Researcher: Which surface does this antibody Fv cover on salivary cystatin-L2 from Ixodes scapularis?

Target: ELALRGGYRERSNQDDPEYLELAHYATSTWSAQQPGKTHFDTVVEVLKVETQTVAGTNYRLTLKVAESTCELTSTYNKDTCQANANAAQRTCTTVIYRNLQGEKSISSFECAAA

Starting design: VH: QVQLVQSGAEVKKPGSSVKVSCKASGGLSLFEVISWVRQAPGQGLEWMGSIDPDDGETNYAQKFQGRVTITADESTSTAYMELSSLRSEDTAVYYCARGDATAGLHWGQGTLVTVSS VL: DIQMTQSPSSVSASVGDRVTITCRASQGIDKFLNWYQQKPGKAPKLLIYAASSLLSGVPSRFSGSGSGTDFTLTISSLQPEDFATYYCQQGYSGITFGQGTKVEIK

Computed backbone of the complex, before any changes:
Amino acid sequence: ELALRGGYRERSNQDDPEYLELAHYATSTWSAQQPGKTHFDTVVEVLKVETQTVAGTNYRLTLKVAESTCELTSTYNKDTCQANANAAQRTCTTVIYRNLQGEKSISSFECAAA
Amino acid sequence: QVQLVQSGAEVKKPGSSVKVSCKASGGLSLFEVISWVRQAPGQGLEWMGSIDPDDGETNYAQKFQGRVTITADESTSTAYMELSSLRSEDTAVYYCARGDATAGLHWGQGTLVTVSS
Amino acid sequence: DIQMTQSPSSVSASVGDRVTITCRASQGIDKFLNWYQQKPGKAPKLLIYAASSLLSGVPSRFSGSGSGTDFTLTISSLQPEDFATYYCQQGYSGITFGQGTKVEIK
Repeated sequence: ELALRGGYRERSNQDDPEYLELAHYATSTWSAQQPGKTHFDTVVEVLKVETQTVAGTNYRLTLKVAESTCELTSTYNKDTCQANANAAQRTCTTVIYRNLQGEKSISSFECAAA
Repeated sequence: QVQLVQSGAEVKKPGSSVKVSCKASGGLSLFEVISWVRQAPGQGLEWMGSIDPDDGETNYAQKFQGRVTITADESTSTAYMELSSLRSEDTAVYYCARGDATAGLHWGQGTLVTVSS
Repeated sequence: DIQMTQSPSSVSASVGDRVTITCRASQGIDKFLNWYQQKPGKAPKLLIYAASSLLSGVPSRFSGSGSGTDFTLTISSLQPEDFATYYCQQGYSGITFGQGTKVEIK
């Protein structure tokens, strides 16, 4: 049943390109703002997509991320900014808010240490 | 700008069914919910139900449960509302609207359905 | 079902007047309250969502406030194009519209 408001709901089509776009948006944007970074992080895999209706939508994405080949001095491009083959992979959770009119913002981005 | 274009007016007999279509120019986004709202002549707005086109999940108003079926076809960017067992009090303009599960941001032009013997 | 009661049912006002329309929910709906404008023969138009979030392109003379059960739409200086019927709508549990408030220019 379609929840018109409530808690998070796991989405069944988690490979959809629109979710991948959100994952790359959050990962590249957040990593570029972190102290000491020289390269964008990129998305290795979208592990889980959850949505929550909040007058607009929260997207809670569980991602596997790694450092990419793209320096922060360049423009991020999800098709060319590949994960370095030996880069350590991390599992991260991000919440992206999309308001009714489609404007996005990153509410949180947290990664597991181990 | 995204437009919702609905099928044309219908005249129906009591006891029959009607199926109204709603095509989204520029396609349906998986971030959107389609809702159906009707308005009888001189009356207010009445929600009938909503669909998430991404997974086909629906929510129907209790009043219409059992008589309304809402579907979506992503390949044609079209949502449908079918109302069965029509009565004269079902005469109304039927709107589709796109937005999220709580609000209709963009609305179709409306489809008049007249039920008369 | 959550009932939405609007007051007044109609209002007659002059250009430039401040118009206030209220909406009361039969139970708490947090901020999941929307306001629509509808002119004769036209589809409703969303003005405000989440009680107070004004859509881009909607004139700043429109504002919304409230949370819980009591909500208000205010038109700070009524213009001739604001002649319309206004509906509140809750999105907390199902979707329910108020009965409408007709604003007539005196």

Modeller: It covers the N-terminal stretch, part of a helix, and neighbouring strands and loops. All structures and outcomes here are computed, not measured. Numbering is sequential along each chain; H: and L: mark the binder's heavy and light chains, and unprefixed residues are the target's.

Researcher: With L:F32Y+L:S53T, would the binder hold on more firmly?

Modeller: Yes, more firmly, by prediction, and both replacements carry forward. L:Tyr32 keeps the phenylalanine's contacts with Arg5, Val54 and Ala55, while L:53 makes no lasting contact either way. Heavy-chain packing increases, but neither replacement can be credited alone.

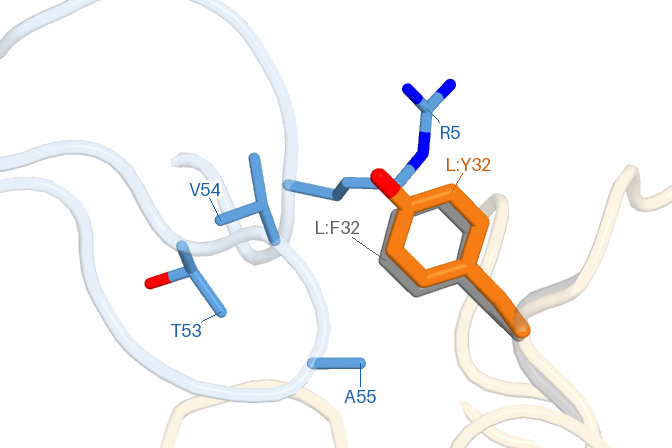
L:F32Y beside Arg5, Val54 and Ala55, with the old side chain gray, the new orange and target residues blue. Each close-up shows one of several predicted models, with close polar atoms joined by dashes; the text goes by what most predictions agree on, which may be fewer bonds.

Researcher: Does H:L30I+H:E32Q outperform the best design so far?

Modeller: No, it is predicted to underperform badly. Beforehand, H:Leu30 rests against Asn13 and Asp16, and H:Glu32 has no steady partner. The variant cannot be placed reliably, so contacts offer no explanation.

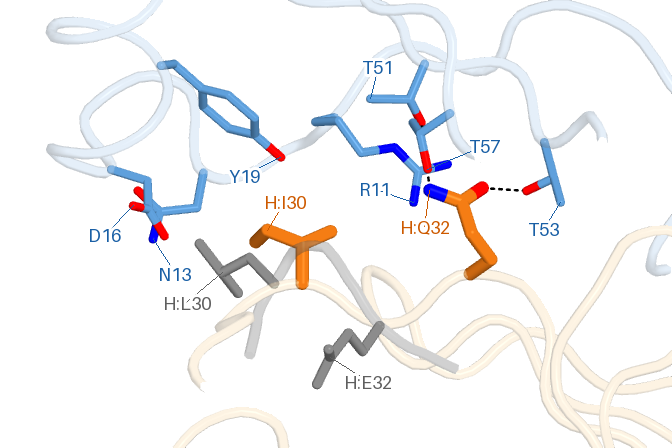
H:L30I+H:E32Q near Asn13, Asp16 and Tyr19.

Researcher: True or false: H:S29Y+L:G94D would favor binding.

Modeller: False; it strongly disfavors modelled binding. H:Ser29 only grazes Glu18, as L:Gly94 does Leu4. Larger residues may not fit, though no dependable structure emerges to show it.

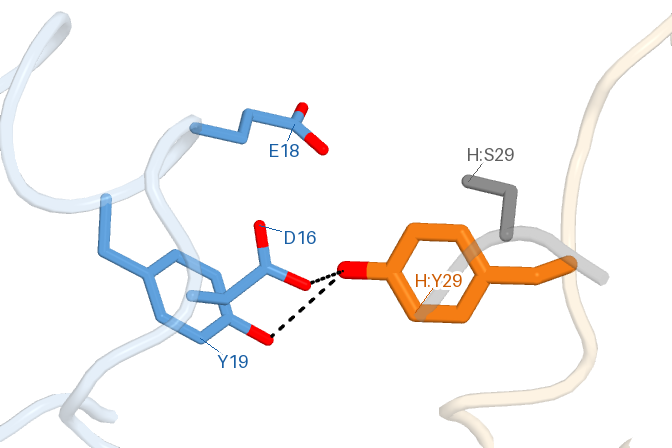
H:S29Y beside Asp16, Glu18 and Tyr19.

Researcher: Does H:D52F+H:T102W retain, exceed or fall short of the best binding so far?

Modeller: It falls far short in the prediction, with no trustworthy pose. Phenylalanine cannot reproduce H:Asp52's salt bridges to Arg9 and Arg11, and tryptophan may crowd Leu4, Thr53 and Ala55, which H:Thr102 merely brushes.

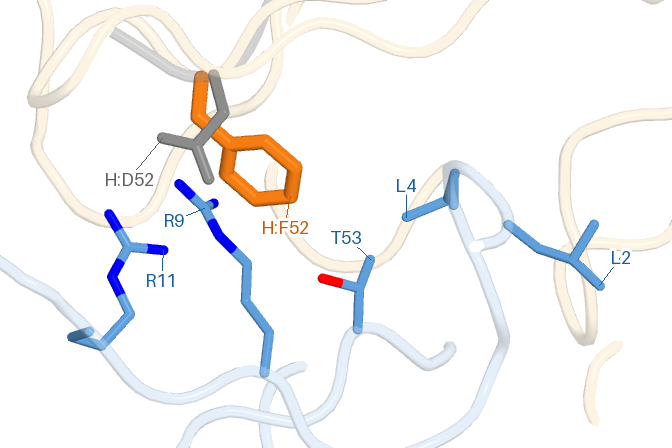
H:D52F beside Leu2, Arg9 and Arg11.

Researcher: Assume H:D100I+L:G91I is introduced. Is binding predicted to drop?

Modeller: Yes, sharply, and the binder's placement becomes uncertain. H:Asp100 touches Thr53 and Leu100 and hydrogen-bonds to the Gly56 backbone, a bond isoleucine's side chain cannot make. Replacing L:Gly91 also adds bulk near Arg5. Either could be responsible.

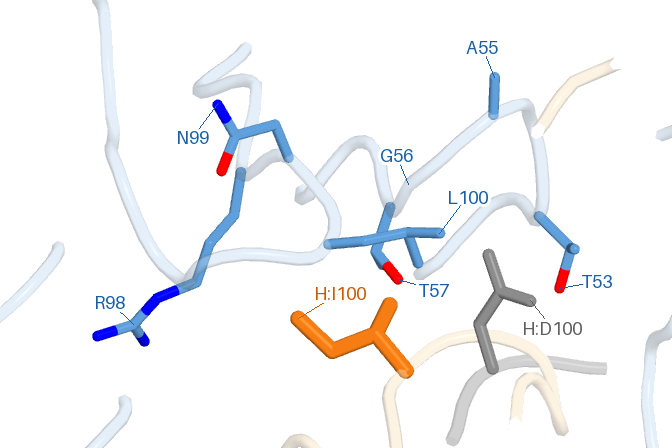
H:D100I beside Thr53, Gly56 and Leu100.

Researcher: Imagine changing only L:Y32A+L:Y49F. How would affinity compare?

Modeller: Predicted affinity is much lower, without a reliable complex. Alanine removes the ring lying against Arg5, Val54 and Ala55. Phenylalanine lacks the hydroxyl that presumably links L:Tyr49 to the Leu100 backbone. The two losses cannot be separated.

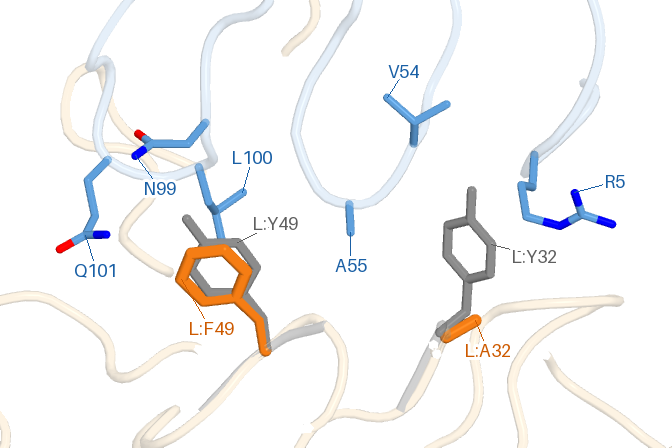
L:Y32A+L:Y49F laid onto the earlier design's pose, near Arg5, Val54, Ala55 and Leu100.

Researcher: Would H:E32Q alone give a firmer hold?

Modeller: No, the modelled hold is about as firm, so glutamate stays. Neither side chain steadily contacts the target in this design, although H:Asn59 loses its contacts with Glu1 and Leu2.

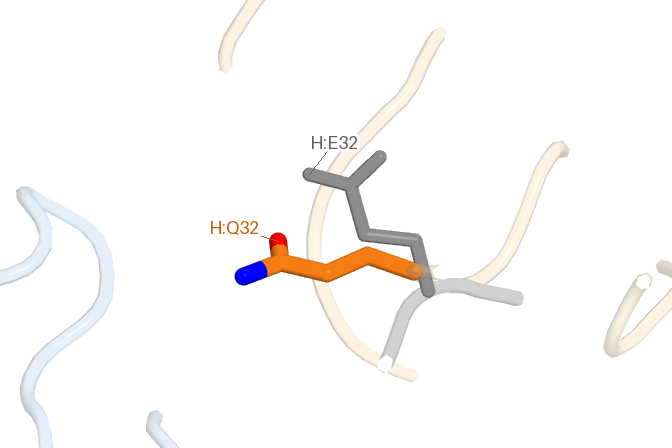
H:E32Q, with no target residue close enough to draw.

Researcher: Is it correct that H:F31L+H:G104P outperforms the best design so far?

Modeller: Correct, by prediction, and both replacements are kept. H:Leu31 retains the phenylalanine's contacts with Glu18, Tyr19 and Tyr59 and adds Leu22 and Arg98, while H:Asp54 gains hydrogen bonds to Asn13 and Tyr19. Leucine may settle better against the helix. H:Pro104, like the glycine, has no steady partner but could stiffen its loop, so the credit is unresolved.

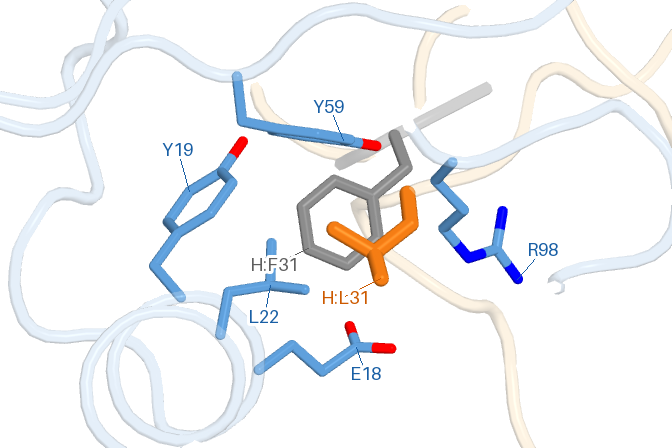
H:F31L among Glu18, Tyr19, Leu22, Tyr59 and Arg98.

Researcher: True or false: H:L30I alone would now favor binding.

Modeller: True, as computed, and it carries forward. H:Ile30 keeps the Asp16 contact and its backbone's hydrogen bond to Glu18, and now also nestles against Glu18 and Tyr19. Branching nearer the backbone may suit this surface. The earlier poor showing of H:L30I+H:E32Q may therefore reflect the pairing or its different background.

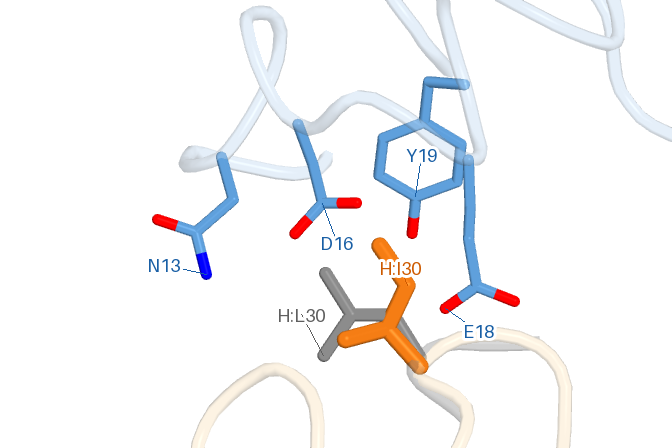
H:L30I beside Asp16, Glu18 and Tyr19.

Researcher: Does H:D52M match, exceed or fall short of that design?

Modeller: Its predicted binding falls short. Methionine leans on Arg11, but the salt bridges to Arg9 and Arg11 disappear, as does H:Asp55's to Arg9. Together with the phenylalanine design, this suggests that hydrophobic contact cannot replace negative charge here.

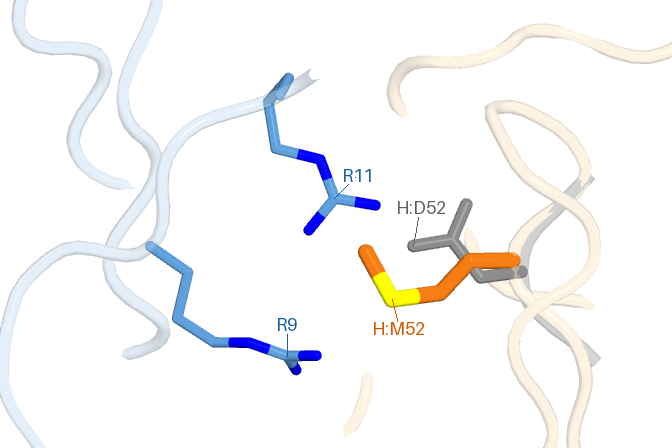
H:D52M beside Arg9 and Arg11.

Researcher: Suppose H:E32K is introduced. Is binding expected to drop?

Modeller: Yes, steeply. In the best design so far, H:Glu32 now forms a salt bridge with Arg98. Lysine finds no stable partner, and H:Ile30 loses Asp16 and Glu18, despite new contacts elsewhere. Repulsion from Arg98 could explain why lysine hurts where neutral glutamine, on an earlier background, does not.

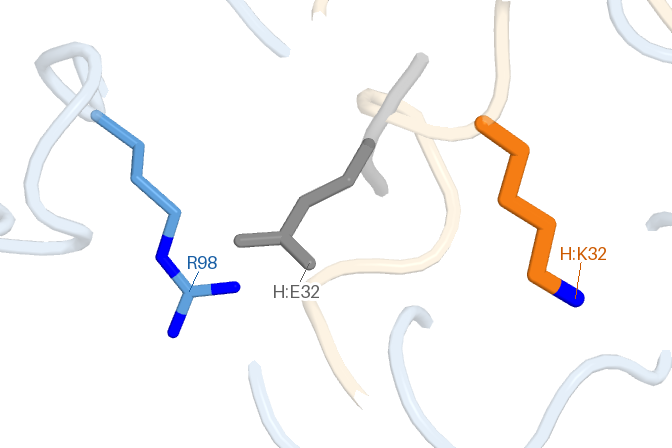
H:E32K beside Arg98.

Researcher: Picture a version differing only by H:D100S. How does its affinity compare?

Modeller: Computed affinity is roughly unchanged, and aspartate stays. Serine loses the Gly56 hydrogen bond and only skims Ala55 and Leu100. New hydrogen bonds, from H:Thr102 to the Ala55 backbone and from L:Tyr92's backbone to Arg5, may compensate.

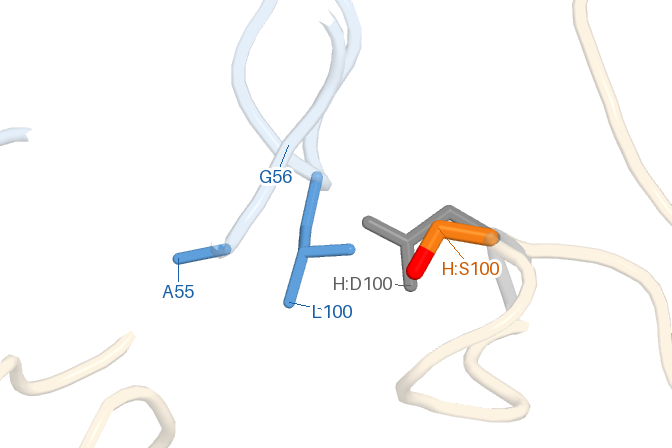
H:D100S beside Ala55, Gly56 and Leu100.

Researcher: Would H:L31H make the binder grip more firmly?

Modeller: No, far less firmly, as modelled. Histidine hydrogen-bonds to Glu18 and Tyr59 and keeps most of leucine's neighbours, but both it and H:Asp54 lose their packing against Tyr19. Burying a polar ring may cost more than those bonds repay.

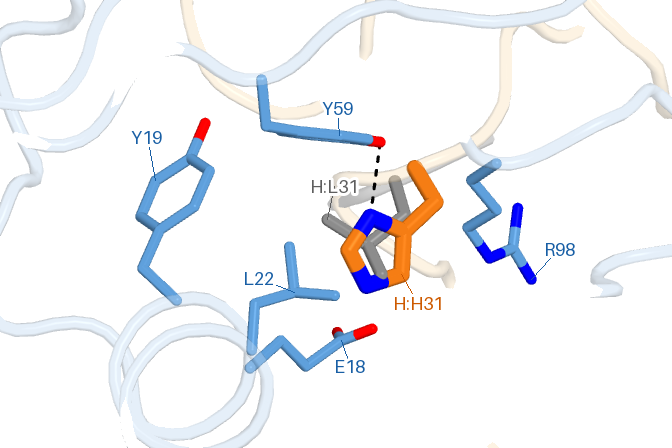
H:L31H among Glu18, Tyr19, Leu22, Tyr59 and Arg98.

Researcher: Does H:D55Y+L:L55S outperform the best design so far?

Modeller: No, it is predicted to underperform. H:Tyr55 trades salt bridges to Arg9 and Arg11 for packing against them and Ser12, plus a hydrogen bond to the Glu10 backbone. H:Asp52 also loses its bridge to Arg9. L:Ser55 hydrogen-bonds to Gln101, which leucine packs against. Lost charge pairing is a plausible cause, but is not isolated.

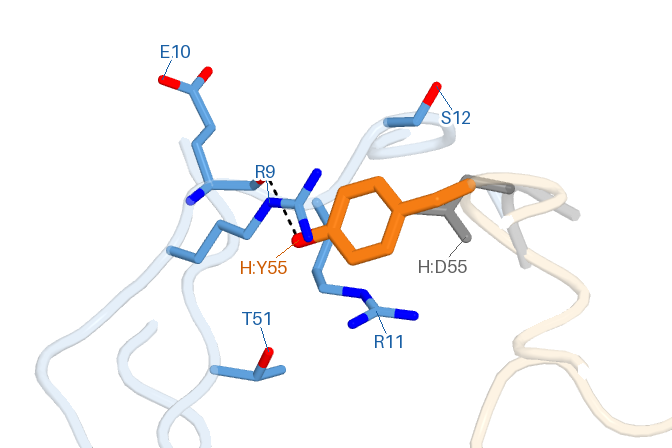
H:D55Y beside Arg9, Glu10, Arg11 and Ser12.

Researcher: True or false: H:E32Q+L:Y32K would favor binding.

Modeller: False; it disfavors predicted binding. Glutamine reduces the Arg98 salt bridge to a glancing contact, and L:Lys32 gives up Val54 and Ala55, hardly reaching Thr53. That nonpolar patch probably prefers a ring, though either replacement could contribute.

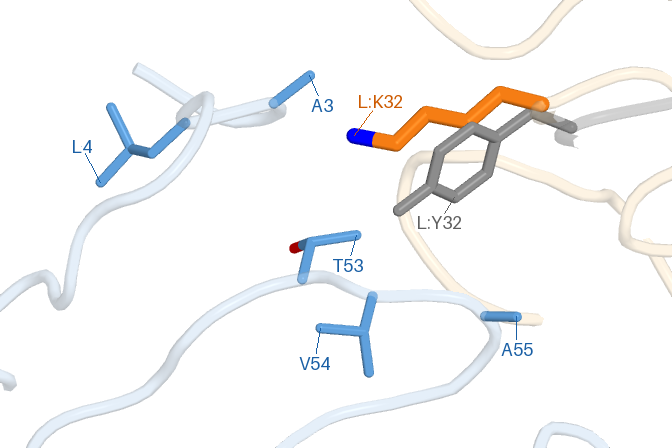
L:Y32K near Thr53, Val54 and Ala55.

Researcher: Which design is best overall?

Modeller: The one carrying H:L30I+H:F31L+H:G104P+L:F32Y+L:S53T. Its predicted binding is far better than the starting design's, and its interface is modelled with confidence.

Final design: VH: QVQLVQSGAEVKKPGSSVKVSCKASGGLSILEVISWVRQAPGQGLEWMGSIDPDDGETNYAQKFQGRVTITADESTSTAYMELSSLRSEDTAVYYCARGDATAPLHWGQGTLVTVSS VL: DIQMTQSPSSVSASVGDRVTITCRASQGIDKYLNWYQQKPGKAPKLLIYAASTLLSGVPSRFSGSGSGTDFTLTISSLQPEDFATYYCQQGYSGITFGQGTKVEIK

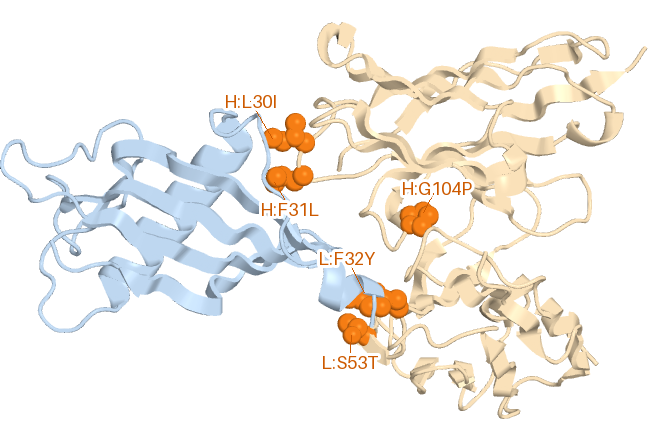
The final complex, with the target pale blue, the binder pale orange and the changed side chains as orange spheres.

Researcher: What does this target want from a binder?

Modeller: The predictions favor aliphatic side chains, H:Ile30 and H:Leu31, against the helix around Glu18 and Tyr19. They favor acids facing the arginines: H:Asp52, alongside H:Asp54, H:Asp55 and H:Glu57, at Arg9 and Arg11, and H:Glu32 at Arg98. L:Tyr32 on Val54 and Ala55, and L:Tyr49 on Leu100, appear worth keeping, though that evidence comes from paired replacements. H:100 accepts aspartate or serine. The predictions argue against histidine at H:31, lysine at H:32, and swapping the arginine-facing acids for hydrophobic residues. More tentatively, they discourage extra bulk where small residues just reach the target.